Biochemist: The target is a MarR family DNA-binding transcriptional regulator from Actinomycetes.

Target sequence: MSSGASSSRAELLAEMESVMRDNASRGLLMHQAIADRFGLGPTDIKCLDLAREEENLTAGRLAEITGLSTSAVTALLDRLEKADFIRRRRDPSDRRRVFVVSTGRREAETARAFAPLRELMLRGLEGYSEDELRLIRDFLRGITDGVTEIVRRYRAEGP

Starting minibinder, our first reference: SEKEEERENRSFYLAYMRFSSLFVALDALRRLETGEGDPEENQETLELALEILASVEQQMEALEAEEAAD

This is the structural model for those sequences.
């Protein structure tokens, strides 16, 4: 694309594409920065997700889902408990069973880190008319729905 | 209330991350399909974006369950 041959519409559309790509990339960088700050790798995050999703998550169940050895799961849980991301709770009906429970620390730290993001968005939108807000809403809704469907098909078809 | 504000901030963060991970996944898929860039890097990016998307979706479900319990 050359500056001397481009139309203003073509230049604006290219700029919109660049802005959308940049915004999405920065969002993922922000997510990763928070995980890095607390030393959370992908397996740690999966453990925390499972502890929130499953009421009675055990180390054995975690090993089954993740494919990790029993010793690797124990080391992971020890590290997460020391950092206050999980706690162990013994099954009152069977003292040999221990459940992994999320403390909510990941959620609390995330909320704290991003507390001003919603305010920033609302303030940024104050200068737009209702018609402009409807236009922005319609565009974002349309593109989000389309991308969701594309990704859903990829997930359903597998690699 | 402070508890409601925390939930709203988490909700917006999760929506923002869902949007972001969806678009990064889409761009990685496009690059893999067209042959743009390094395929190994594009595949790693796609896998990361999909992992984040799955985690975000789980957290959104958990947040909805918290709100329903109130």
């Amino acid at each position: 694309m050359s500056s001397g041959a481009s139309s203003s519409r073509a230049e604006l559309l290219a700029e919109m594409e660049s802005v959308m790509r940049d915004n999405a990339s920065r969002g993922l960088l922000m997510h990763q920065a928070i995980a890095d700050r607390f030393g959370l790798g992908p397996t740690d995050i999966k453990c925390l997700d499972l502890a929130r999703e499953e009421e009675n998550l055990t180390a054995g169940r975690l090993a089954e889902i993740t494919g990790l050895s029993t010793s690797a799961v124990t080391a992971l849980l020890d590290r997460l408990e020391k950092a206050d991301f999980i706690r162990r709770r013994r099954d009152p009906s069977d003292r040999r069973r221990v459940f992994v429970v999320s403390t909510g620390r990941r959620e609390a730290e995330t909320a704290r880190a991003f507390a001003p993001l919603r305010e920033l968005m609302l303030r940024g939108l104050e200068g737009y008319s209702e018609d402009e807000l409807r236009l922005i809403r319609d565009f974002l809704r349309g593109i989000t729905d389309g991308v969701t469907e594309i990704v859903r098909r990829y997930r359903a078809e597998g690699p | 209330s402070e508890k409601e504000e925390e939930r709203e901030n988490r909700s917006f963060y999760l929506a923002y991350m869902r949007f972001s991970s969806l678009f990064v996944a889409l761009d990685a898929l496009r690059r893999l399909e067209t042959g743009e860039g390094d395929p190994e890097e594009n595949q790693e990016t796609l896998e990361l974006a999909l992992e984040i998307l799955a985690s975000v979706e789980q957290q959104m479900e958990a947040l909805e369950a918290e709100e329903a319990a109130d």

Every structure and binding effect we discuss is computed rather than measured.

In the first trial, is Y16F/I52V predicted to outperform the reference?

Structural biologist: No, it underperforms. In the binder's first helix, Phe16 still lies against target Gly27, Met30 and Leu117, but lacks the hydroxyl that hydrogen-bonds to the target's Asn23 backbone. In the second helix, the smaller Val52 keeps isoleucine's partners, target Leu28 and His31. Either trim could be responsible.

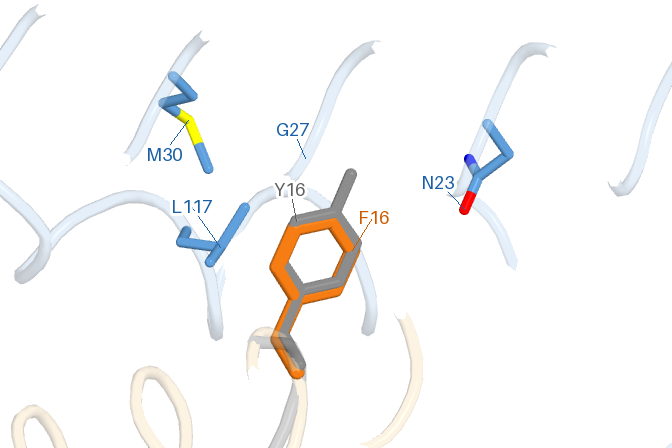
Y16F beside target Asn23, Gly27, Met30 and Leu117, with the old side chain gray, the new one orange and target residues blue. Here and below, any dashes link polar atoms that lie close in one sampled model; the text counts only contacts that most of the models share.

Biochemist: Up, down or flat: where does I52N/S55R send predicted binding?

Structural biologist: Far down, and the binder cannot be placed reliably. Asparagine may be too polar for target Leu28, and arginine too bulky where binder Ser55 hydrogen-bonds to target Asp49.

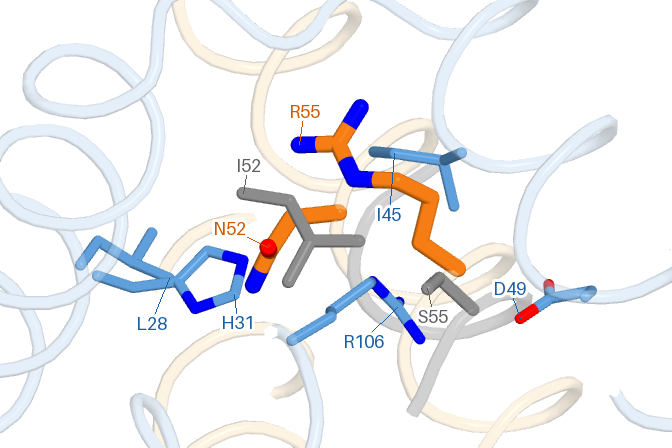
I52N/S55R with target Leu28, His31, Ile45, Asp49 and Arg106.

Biochemist: Does E6R/Y16I undermine the reference's modelled binding?

Structural biologist: Yes, severely, leaving the binding mode uncertain. Binder Glu6, beside target Ala111, has its charge reversed, while position 16 loses both ring and hydroxyl. Both losing variants at 16 hint that tyrosine matters, though neither isolates it.

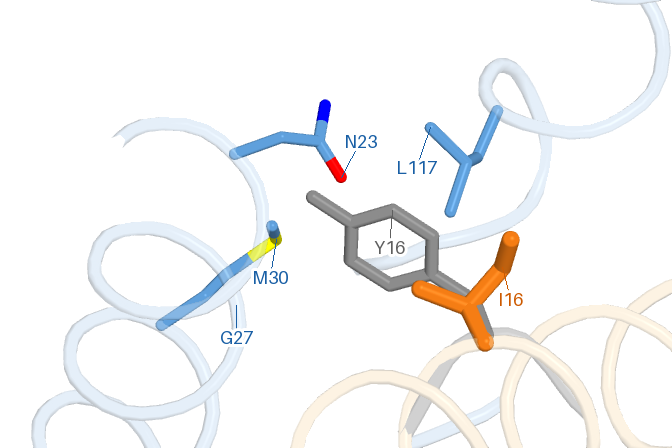
Y16I, laid onto the earlier design's pose, with target Asn23, Gly27, Met30 and Leu117.

Biochemist: True or false: S21G/Q43E makes a weaker predicted binder.

Structural biologist: True, and its placement is doubtful. Binder Ser21 and Gln43 only graze target Leu28 and Tyr154, respectively, so contacts explain little. Glycine may destabilize the first helix.

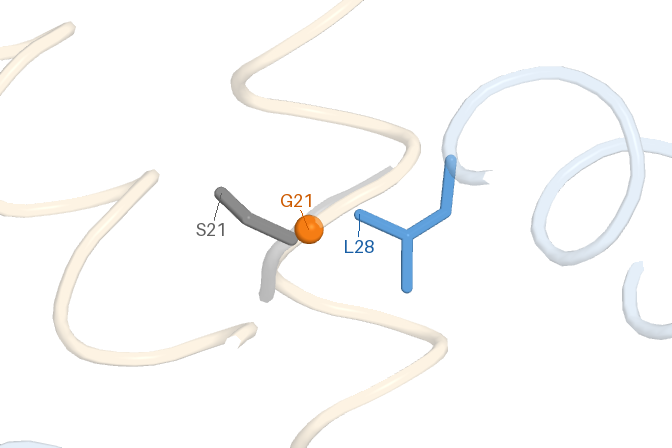
S21G near target Leu28.

Biochemist: Does E51K/S55I weaken or strengthen the predicted association?

Structural biologist: It weakens it greatly, with no dependable model of the complex. Binder Glu51 merely brushes target Pro42, whereas isoleucine at 55 cannot make serine's hydrogen bond to target Asp49. Its branched bulk may fit poorly, though the charge reversal could contribute.

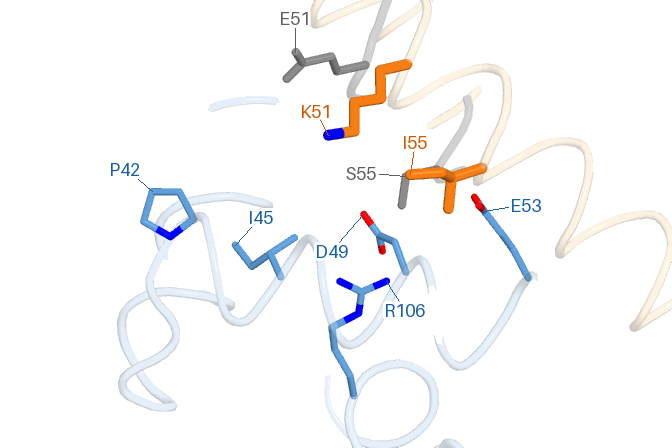
E51K/S55I with target Pro42, Ile45, Asp49, Glu53 and Arg106.

Biochemist: Should we expect F23R/L53F to outperform the reference?

Structural biologist: No, it falls far short, and where it sits is unclear. Binder Phe23 covers target Met20 and Ala24, a nonpolar patch that probably resists a charge. Phenylalanine might also crowd target Arg155, which binder Leu53 rests against.

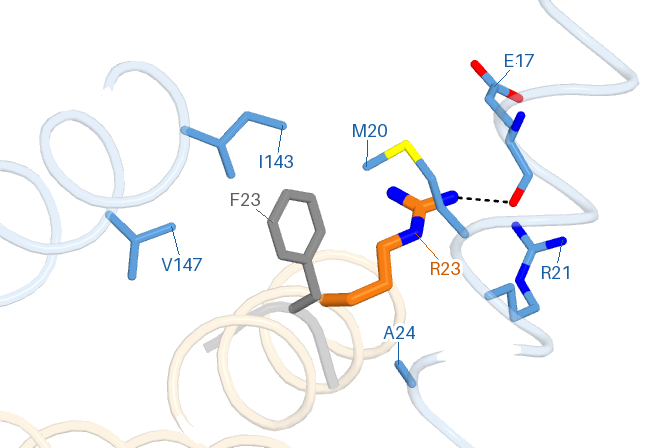
F23R with target Glu17, Met20, Arg21, Ala24, Ile143 and Val147.

Biochemist: With L26N/L46N, is predicted binding up, down or flat?

Structural biologist: Flat. Binder Leu26 touches target Val147 and Ile150, and binder Leu46 touches target Tyr154; neither asparagine keeps a stable contact. Elsewhere contacts shuffle, with binder Asn9 gaining a hydrogen bond to target Arg118. The leucines seem dispensable, or their loss is offset.

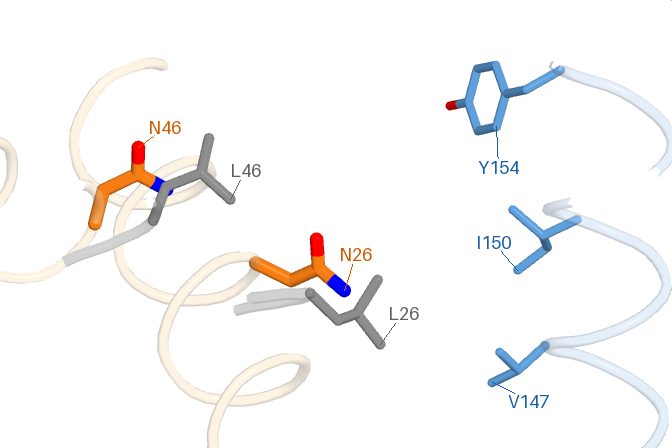
L26N/L46N with target Val147, Ile150 and Tyr154.

Biochemist: Is N9D/L26A predicted to undermine what the reference does well?

Structural biologist: No, it builds on it substantially and becomes the new reference. Binder Asp9 stays against target Ala115 and brings negative charge near target Arg118. Binder Ala26 still reaches target Val147 and Ile150, while binder Phe19 gains contact with target Thr144. A smaller side chain may let the helix settle better, but either edit could drive the gain.

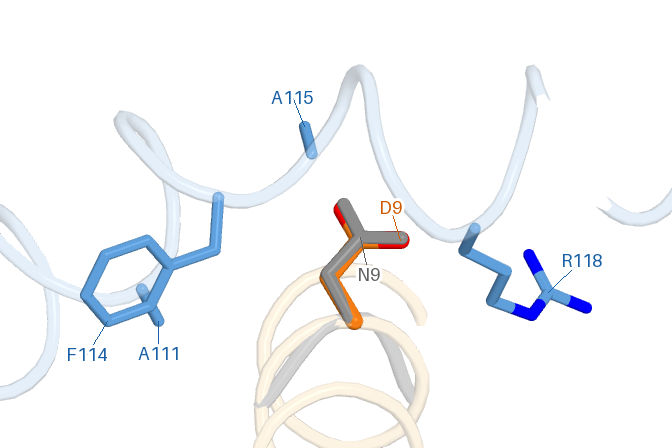
N9D with target Ala111, Phe114, Ala115 and Arg118.

Biochemist: True or false: E57F/Q58A lowers predicted affinity.

Structural biologist: True, so it is dropped. Binder Glu57 forms a salt bridge with target Arg155, which phenylalanine cannot replace, and binder Leu53 loses that arginine too. Binder Ala58 touches target Asp49 and Glu53 but gives up glutamine's hydrogen bond to the latter. Either lost polar link could matter.

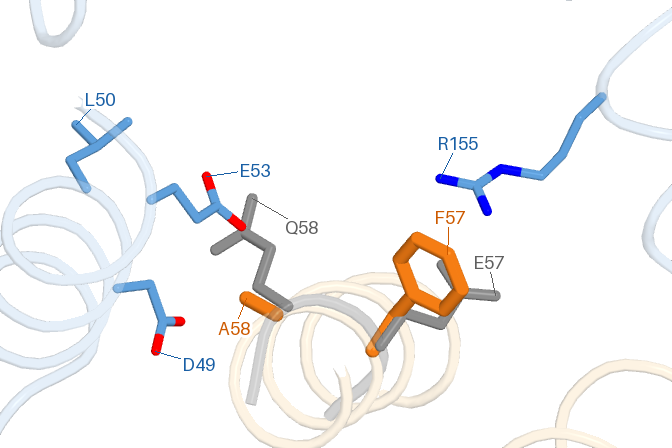
E57F/Q58A with target Asp49, Leu50, Glu53 and Arg155.

Biochemist: Does Y13L/E66N strengthen or weaken the modelled association?

Structural biologist: Neither. Binder Tyr13 touches target Met30 and Phe114 and hydrogen-bonds to His31; leucine just lies against Thr110 and Phe114. Nonpolar contact may be enough here. Binder position 66 has no lasting partner either way. Binder Arg18 also loses its hydrogen bond to target Thr148, without net cost.

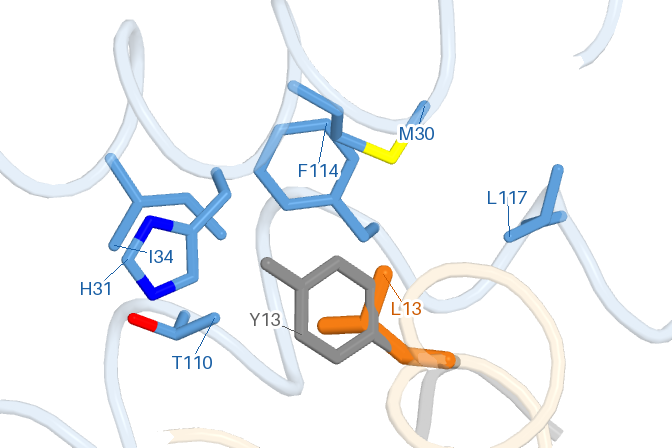
Y13L with target Met30, His31, Ile34, Thr110, Phe114 and Leu117.

Biochemist: Does S55D/Q58A beat the reference in the predictions?

Structural biologist: No, they perform alike. Binder Asp55 trades serine's bond to target Asp49 for one to His31 and touches Ile45, so a compact polar residue seems acceptable. Binder Ala58 again lacks the bond to target Glu53, which points tentatively to E57F as the earlier problem.

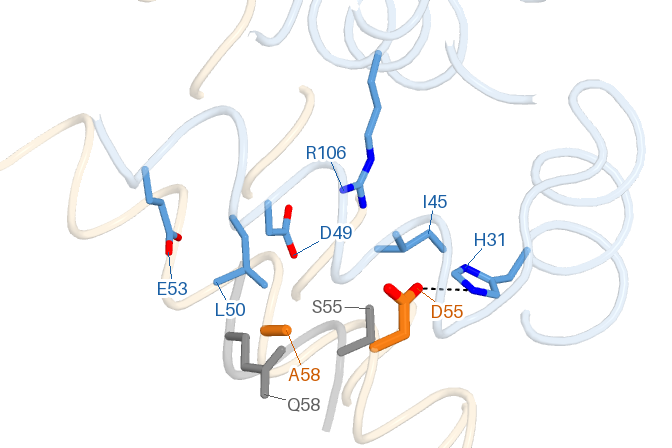
S55D/Q58A with target His31, Ile45, Asp49, Leu50, Glu53 and Arg106.

Biochemist: Up, down or flat for predicted binding with D9E/L29P?

Structural biologist: Sharply down. Binder Glu9 keeps target Ala115 and binder Pro29 keeps target Tyr154, but proline disrupts helical hydrogen bonding. In the second helix, binder Leu50 and Ile52 lose target Tyr154 and Leu28, respectively. Distortion by proline is plausible, though D9E is not cleared.

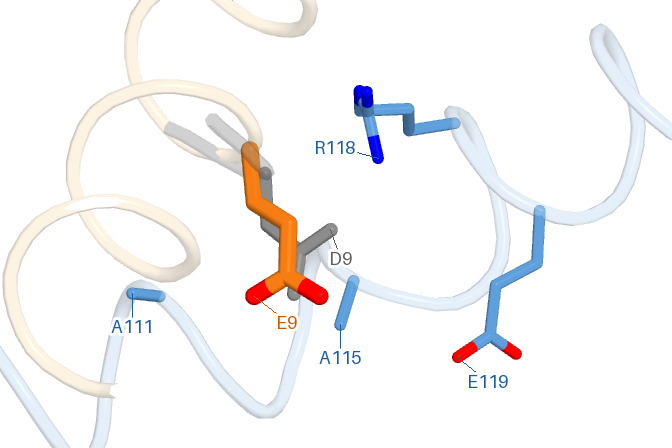
D9E with target Ala111, Ala115, Arg118 and Glu119.

Biochemist: Would L48Y/Q58S undermine the reference's predicted binding?

Structural biologist: No, it improves on it and takes over as the reference. Binder Leu48 has no consistent partner, whereas the longer tyrosine meets target Leu28 and hydrogen-bonds to Gln32. Binder Ser58 preserves the bond to target Glu53 and nestles against it and Asp49. Both may help, even as binder Tyr13 loses its bond to target His31.

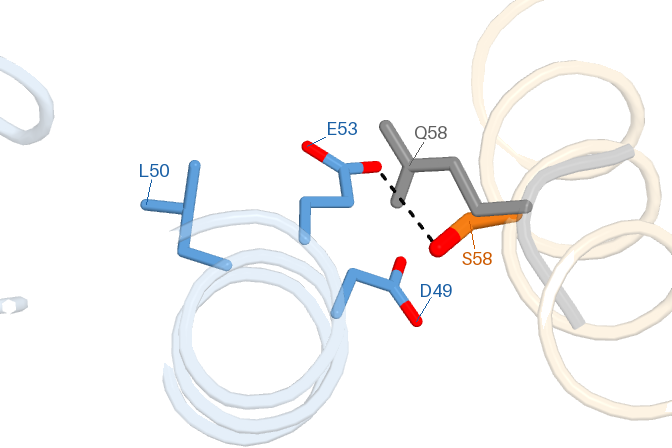
Q58S with target Asp49, Leu50 and Glu53.

Biochemist: True or false: Y13F/Q59E is expected to bind more weakly.

Structural biologist: False; predicted binding barely shifts. Binder Phe13 keeps target Met30, Thr110 and Phe114, again suggesting the hydroxyl is optional. Binder position 59 moves from target Arg106 to the like-charged Glu107. Nearby, target Arg52 swaps its salt bridge with binder Glu66 for a hydrogen bond to binder Ser58, perhaps evening things out.

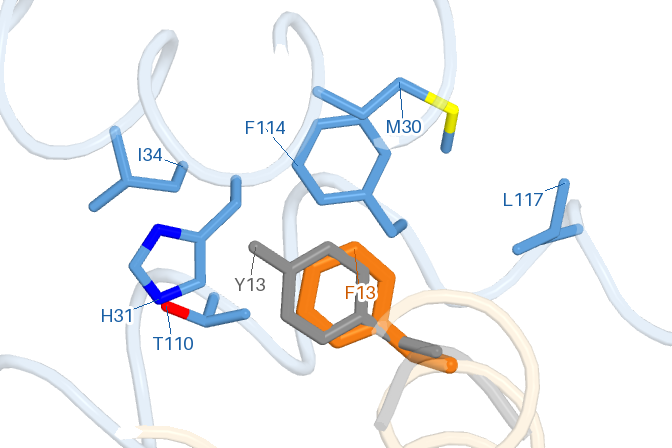
Y13F with target Met30, His31, Ile34, Thr110, Phe114 and Leu117.

Biochemist: What does R10M/R18L do to the predicted association?

Structural biologist: It weakens it. Binder Met10 stays beside target Glu107 and exchanges Ala111 for Thr110, but no longer offers a complementary charge. Binder Leu18 cannot make arginine's hydrogen bond to target Thr148. That bond has lapsed harmlessly before, so lost charge may also count.

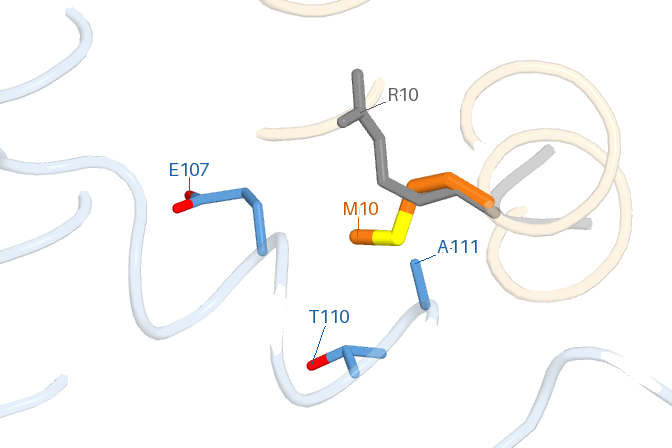
R10M with target Glu107, Thr110 and Ala111.

Biochemist: Is E8D/R18I computed to outperform the reference?

Structural biologist: No, it underperforms. Binder Asp8 touches target Arg118 but seems too short for glutamate's salt bridge, and binder Ile18 loses target Thr148. Both nonpolar replacements of Arg18 accompany setbacks, though neither comes alone.

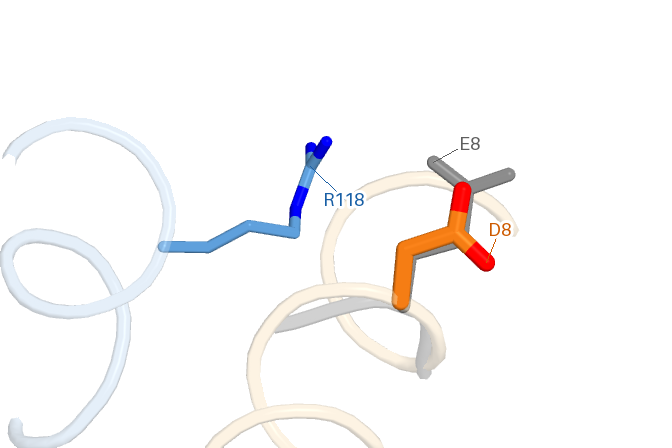
E8D beside target Arg118.

Biochemist: And A26I/D27A: is predicted binding up, down or flat?

Structural biologist: Down by a wide margin. Binder Ile26 adds target Val151 to Val147 and Ile150, but binder Phe19 loses target Ile143 and Thr144, as though the bulk shifts the helix. Binder Ala27 also forfeits aspartate's salt bridge to target Arg21, so the blame may be shared.

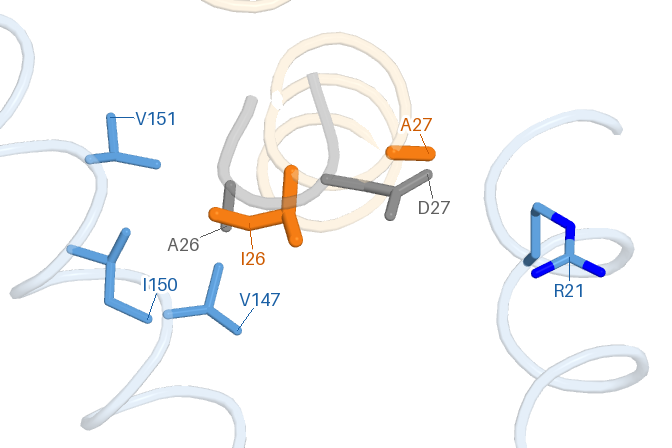
A26I/D27A with target Arg21, Val147, Ile150 and Val151.

Biochemist: Which design is best overall?

Structural biologist: The one carrying N9D/L26A and L48Y/Q58S, predicted to bind far better than the start, with a confidently modelled interface.

Its sequence is: SEKEEEREDRSFYLAYMRFSSLFVAADALRRLETGEGDPEENQETLEYALEILASVESQMEALEAEEAAD

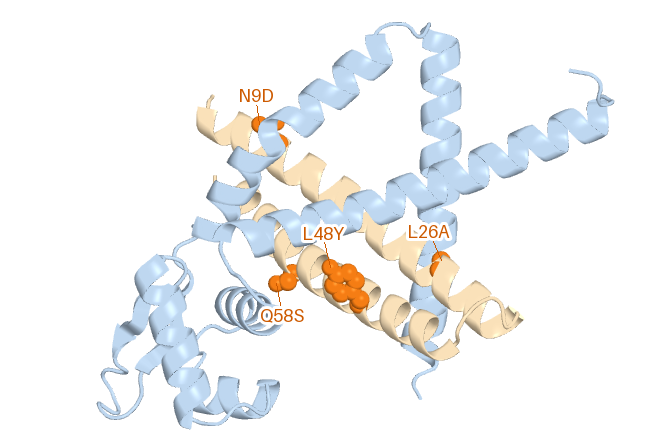
The whole final complex, with the target pale blue, the binder pale orange and side chains that differ from the start as orange spheres.

Biochemist: So what does this target want from a binder?

Structural biologist: The predictions favor a largely nonpolar face on the first helix, though paired edits make individual roles inferences. Binder Phe12, Tyr13 and Tyr16 cover the region around target Met30, Phe114 and Leu117. Position 13 tolerates leucine or phenylalanine, while 16 appears to want tyrosine for its bond to target Asn23. Binder Phe19 and Phe23 cover target Met20 and Ile143, and small Ala26 suits target Val147 and Ile150.

Around that face, they favor acidic binder residues opposite target arginines: Glu8 and Asp9, both bridging to Arg118 in the final model, Asp27 at Arg21, and Glu57 at Arg155. Binder Arg10 and Arg18 seem worth keeping. The second helix does best with Tyr48 reaching target Gln32, Ile52 against target Leu28, and compact polar residues at 55 and 58 near target Asp49 and Glu53.

The predictions argue against glycine or proline within the first helix, charge at binder position 23, bulk at 26 or 55, and edits that break those salt bridges.